The binder covers a surface of damage-inducible protein DinB made mostly of loops, where hydrophobic side chains lie among charged residues and exposed backbone groups.

Target sequence: MTTTSDSGAEALREHLAMLARYNLWATRRLLDAVDAVPEADYRRDLGLYFRSIHGTLNHLLVAEHRLWSARFNDGTTPPMRLDEELESDRARLRQRLLDGAEAWLPLIAGWPAARFGGRLDYLRLAGGTVSLPFAATLAHVFNHATHHRGQISAALTTLGRPAPELDLVYLLQAEAVR

The starting design is a helical minibinder of 78 residues: SEYDALEREFVRELQAIAERARRSGSRDLRETVRIGLEQLRRYRAAVEALLRAGTPESLREARQAANRLRMRLRFFLQ

Predicted structure:
């Protein structure tokens, strides 16, 4: 059996908590930039993988706050589409994304240390179980969100709008307080 | 064609899920099949429209539909 020591597990928790703080910080900044986008452009098919800014934000809601939330908390995969429009209202979608991003923080703080050195088990959509390293899989959730925020940032530039400053180092500098 | 190969693979996987749903009585597996059938219908319609019209827009829509079906197929296994 391979498990991470308690000090190693706490280091993983701390690193993932930092990634979760970044995820919230970057989501807020992205959504503030998106707020200025006219409704027609916000919903327009810009050729993105999920077509529009609205579609990509809905995919983040689906993936991060429905799919991965269920896998981490319940070990299940709800029947769903990855391109589902889970929230059609622009203002509610914005708030649900912020609430969901924030919700990772108390989860990470509350999980037993042993989880971070262990594995995540869940049922896949087609049935059958998957077992993956817990910490790496949680890092995937935040990495996936960064990937799609990058797509939206590029869409903003294509629309002739300012792209938000989203480099992780900016958060680290702000937190360093010197 | 690549469209026909993708359709055959998707149908094969969906049939396997449908069989598991029948054996187990699982509501979640039945709903998974229902969603997959709707995506397959949309895919078939987009490919049919491409073959009929042959426009740049119909090609874009067919490629998007294929990407969605590939995404669903991979999602079954994730």

All structures and outcomes here are predicted by a model, and none comes from an experiment. Each candidate makes swaps in the current lead, the best design so far. Residues belong to the binder unless identified as the target's.

## Candidate 1

Problem: How do R20→V/L77→I, in helices 1 and 3, compare with the start?

Solution: The pair ranks worse. R20 hydrogen-bonds to the backbone of target A126, whereas valine can only rest against that residue. I77 gains a backbone hydrogen bond to target R124, but the binder shifts and rearranges its contacts on helices 1 and 2. Either swap could be responsible.

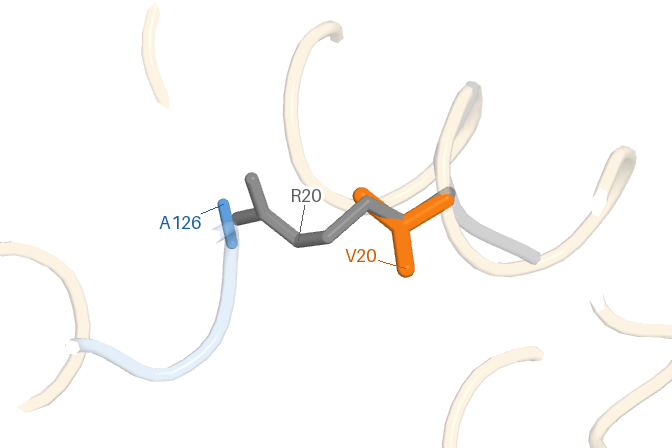
R20→V beside target A126, with the old binder laid onto the new pose, the old side chain gray, the new one orange and the target blue. The close-ups each come from a single predicted structure, whose polar contacts are dashed; the text counts only contacts that most of the models share.

## Candidate 2

Problem: What follows from E31→L/E61→F, in helices 2 and 3?

Solution: The calculation strongly disfavors them. In the current lead, E31 lies against target P79 and E61 forms a salt bridge with target R51. Phenylalanine cannot supply that charge, which may matter, but the candidate cannot be placed reliably enough to read its contacts.

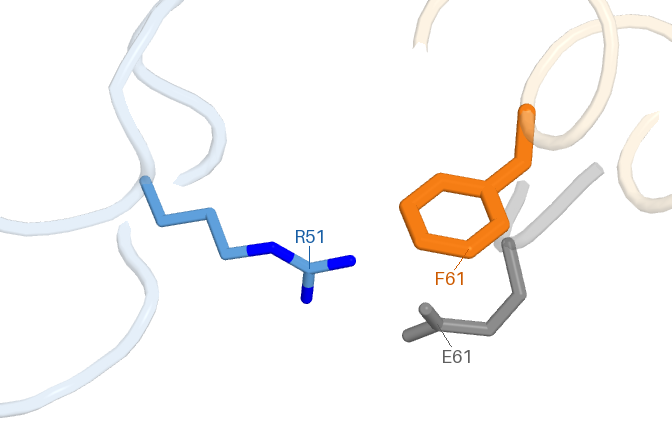
E61→F near target R51, with the variant laid onto the earlier design's pose.

## Candidate 3

Problem: R68→S/Q78→W alter helix 3 and the binder's tail. How do they fare?

Solution: They rank far worse, leaving the binding geometry uncertain. R68 hydrogen-bonds to the backbone of target Y49 and pairs with target D83, while the backbone of Q78 bonds to target Y122. Serine is probably too short to replace arginine, though the bulky tryptophan may also contribute.

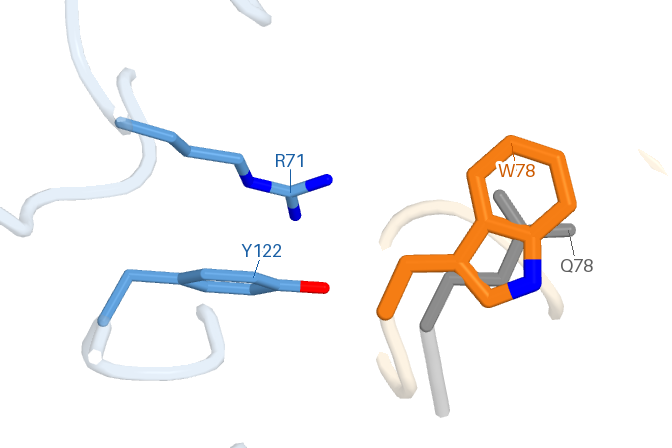
Q78→W with target R71 and Y122.

## Candidate 4

Problem: What does L77→V do alone, at the end of helix 3?

Solution: A much weaker binder is expected. L77 only grazes target R124, and the candidate has no dependable placement, so contacts do not explain the drop. Valine branches at its beta carbon, which suits helices poorly and might unsettle this end.

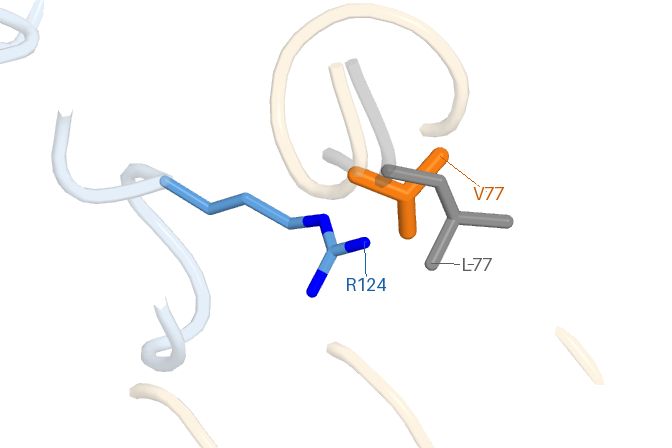
L77→V beside target R124.

## Candidate 5

Problem: How does R72→N, in helix 3, rank?

Solution: It ranks far better and becomes the current lead. R72 hydrogen-bonds to the backbone of target M80. N72 instead sits against target R81 and hydrogen-bonds to both the backbone of target L82 and target D83. A short amide, able to donate and accept hydrogen bonds, seems to fit this loop well, and it removes a positive charge near target R81.

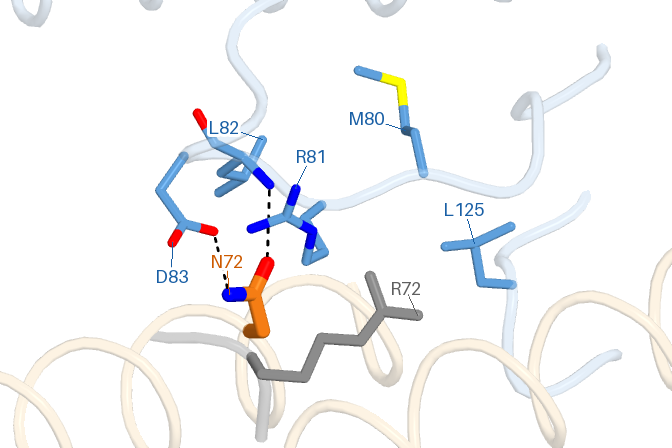
R72→N with target M80, R81, L82, D83 and L125.

## Candidate 6

Problem: Do L29→N/F75→M, in helices 2 and 3, help or hurt?

Solution: The pair is disfavored by the calculation. L29 rests on target A126, while N29 merely brushes target L125. M75 retains target M80, L82 and L125 but loses the ring's contacts with target L67 and T77. Reduced hydrophobic packing is a plausible cause, with neither swap isolated.

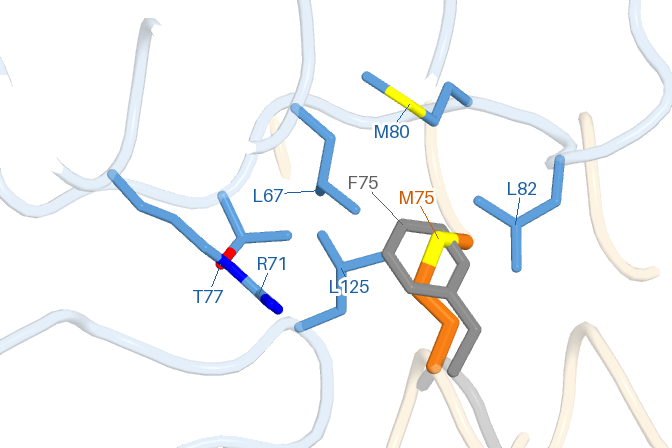
F75→M among target L67, R71, T77, M80, L82 and L125.

## Candidate 7

Problem: D28→N/E61→S remove negative charges from helices 2 and 3. What is the effect?

Solution: This candidate ranks worse. Position 28 touches target P79 either way, but S61 loses the salt bridge to target R51. Q64 also leaves that arginine, and N72 loses its bond to target D83. The contacts point toward position 61 without proving it responsible.

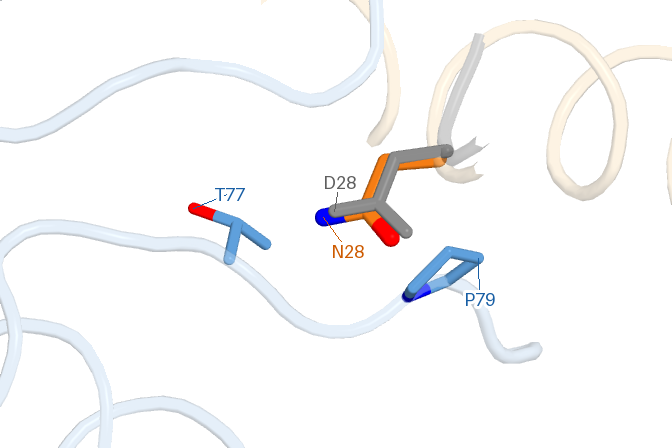
D28→N near target T77 and P79.

## Candidate 8

Problem: What comes of L29→Q/F76→L, in helices 2 and 3?

Solution: A stronger binder is expected, and both swaps are kept. Q29 gives up leucine's contact with target A126. Like phenylalanine, L76 lies against target L125 and shares a backbone hydrogen bond with target A126. A ring appears unnecessary here, but the contacts leave the gain unexplained.

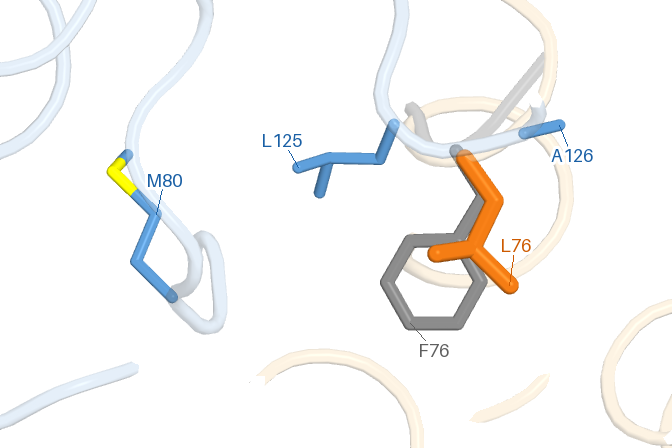
F76→L with target M80, L125 and A126.

## Candidate 9

Problem: Where do N72→L/L77→I, both in helix 3, rank?

Solution: They rank far worse than the current lead. Leucine cannot make the side-chain hydrogen bonds of N72 to target L82 and D83, and it only skims target M80. Q64, R68 and M71 also lose contacts. I77 keeps the backbone bond to target R124, so the missing amide is the more visible suspect, although isoleucine's beta branch may add a cost.

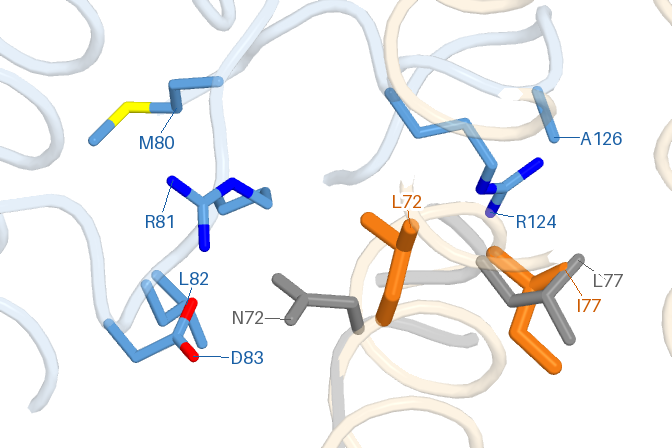
N72→L/L77→I with target M80, R81, L82, D83, R124 and A126.

## Candidate 10

Problem: How does the calculation treat R60→K/L77→F, both in helix 3?

Solution: It favors them, and both join the current lead. R60 has no lasting contact at this stage, whereas K60 forms a salt bridge with target D45. F77 keeps the backbone bond to target R124 and adds packing against target A126, while Q78 gains a hydrogen bond to target R71. Charge pairing and the larger hydrophobic surface could each contribute.

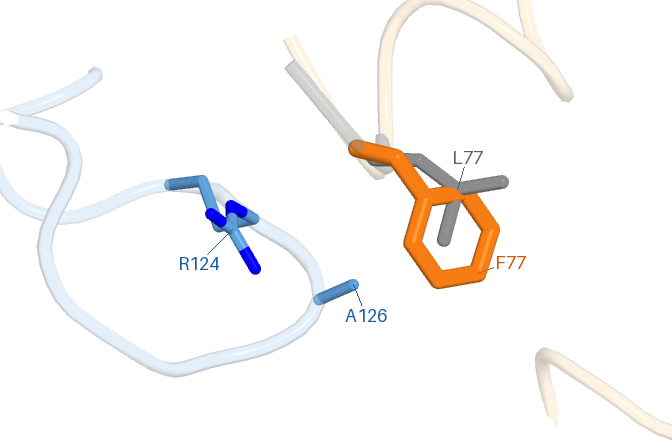
L77→F beside target R124 and A126.

## Candidate 11

Problem: What happens with F75→L alone, in helix 3?

Solution: The ranking is essentially unchanged, and F75 stays. Leucine loses target T77 and M80 but still reaches target L67, L82 and L125. Those leucines may be the partners that count, which would fit the loss of target L67 in candidate 6.

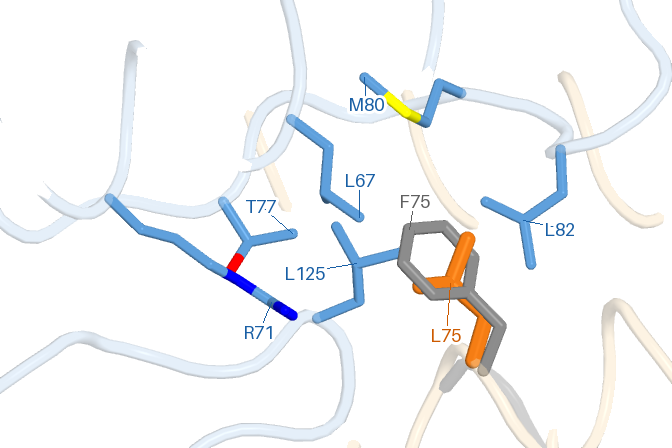
F75→L among target L67, R71, T77, M80, L82 and L125.

## Candidate 12

Problem: How do Q39→I/E61→K, in helices 2 and 3, affect predicted binding?

Solution: The candidate is expected to be a far weaker binder. Position 39 still touches target R81. K61, however, loses the salt bridge to target R51, and the bridge from K60 to target D45 disappears too, along with packing by R68. Reversing the charge beside a target arginine is the likelier cause.

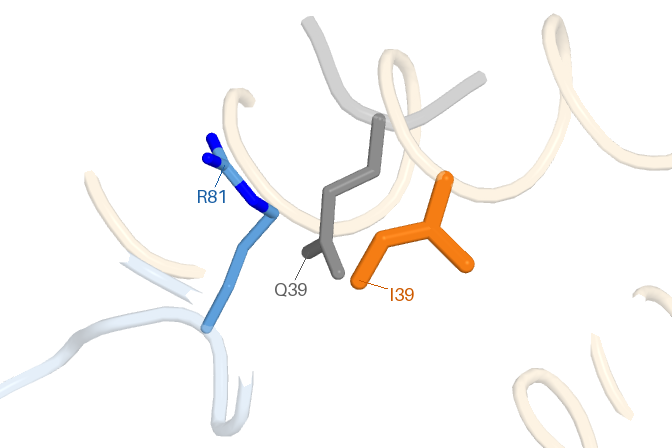
Q39→I beside target R81.

## Candidate 13

Problem: E31→Y/R42→I both fall in helix 2. How do they compare?

Solution: Together they rank worse. Tyrosine lies against target P79 as glutamate does. I42 removes a positive charge near target R81 but makes no lasting contact, and Q78 now bonds to target R71 through its backbone. Less repulsion might be expected to help, so the contacts offer no clear explanation.

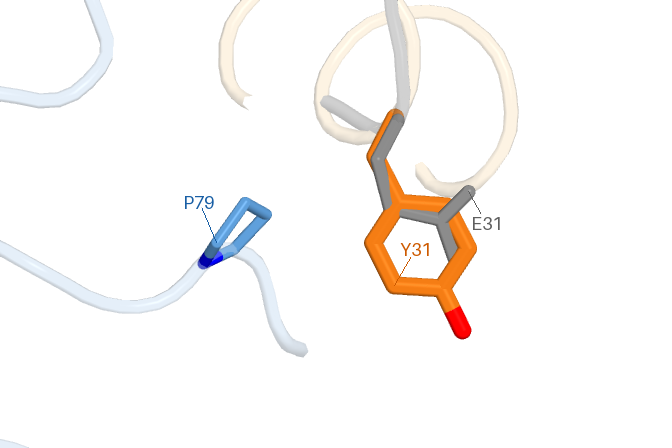
E31→Y beside target P79.

## Candidate 14

Problem: What is the result of R20→K/R68→M, in helices 1 and 3?

Solution: The pair is heavily disfavored by the calculation. K20 gains a hydrogen bond to the backbone of target A126, which R20 by now only grazes. M68 keeps arginine's packing against target F50 and D83 but loses its bond to the backbone of target Y49. Other contacts rearrange, with Q39 and N72 leaving target R81. As in candidate 3, position 68 may need a long hydrogen-bond donor.

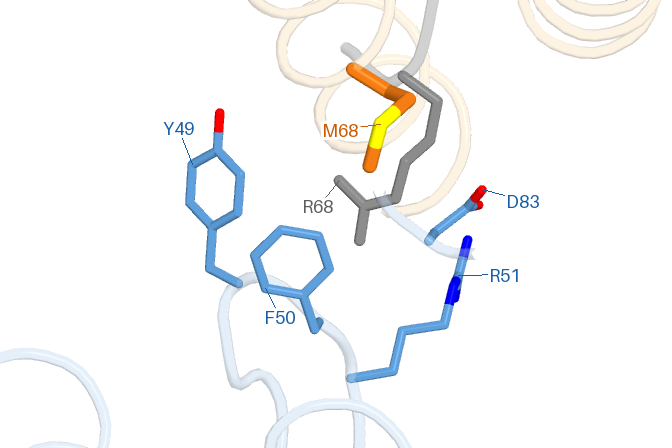
R68→M with target Y49, F50, R51 and D83.

## Candidate 15

Problem: How do E61→R/F77→A, both in helix 3, fare?

Solution: They rank worse. R61 puts a like charge beside target R51 in place of a salt bridge. A77 preserves the backbone bond to target R124 but loses the ring's contact with target A126. Either loss could account for the result.

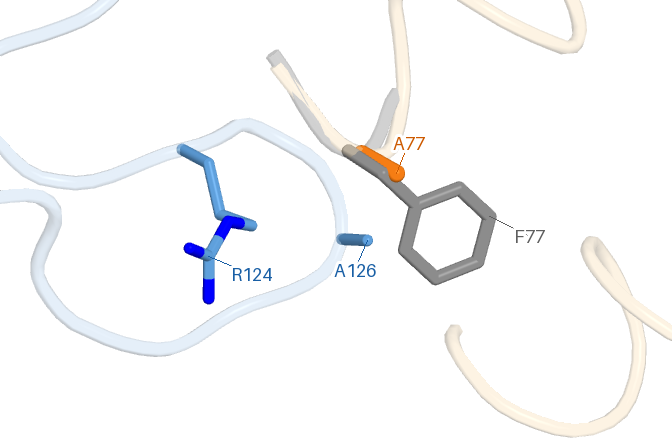
F77→A beside target R124 and A126.

## The resulting design

Candidate 10 is the best overall. It carries L29→Q/R60→K/R72→N/F76→L/L77→F, ranks far better than the start and has a confidently predicted interface.

Final sequence: SEYDALEREFVRELQAIAERARRSGSRDQRETVRIGLEQLRRYRAAVEALLRAGTPESLKEARQAANRLRMNLRFLFQ

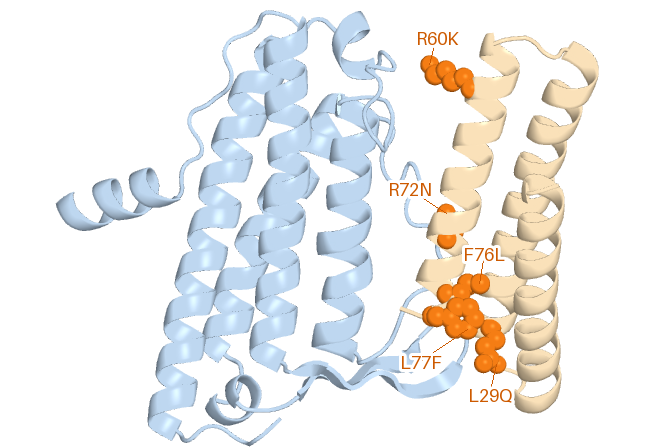
The whole final complex, with the target pale blue, the binder pale orange and the side chains that differ from the start as orange spheres.

## What DinB wants from a binder

The predictions favor an interface carried by helix 3, with helix 2 resting along target P79 to R81. The clearest preference is asparagine at 72, hydrogen-bonding to the target loop at L82 and D83. Position 75 accepts phenylalanine or leucine against target L67, L82 and L125, and the untested M71 packs nearby.

Paired swaps suggest further preferences: glutamate at 61 opposite target R51, lysine at 60 opposite target D45, and arginine at 68 reaching the backbone of target Y49. Leucine at 76 and phenylalanine at 77 combine hydrophobic packing with backbone bonds along target R124 to A126.

The predictions disfavor valine at 77 and, less certainly, isoleucine there. Designs that remove or reverse the negative charge at 61, or replace R68 or N72 with a nonpolar side chain, also rank worse, though always alongside another swap.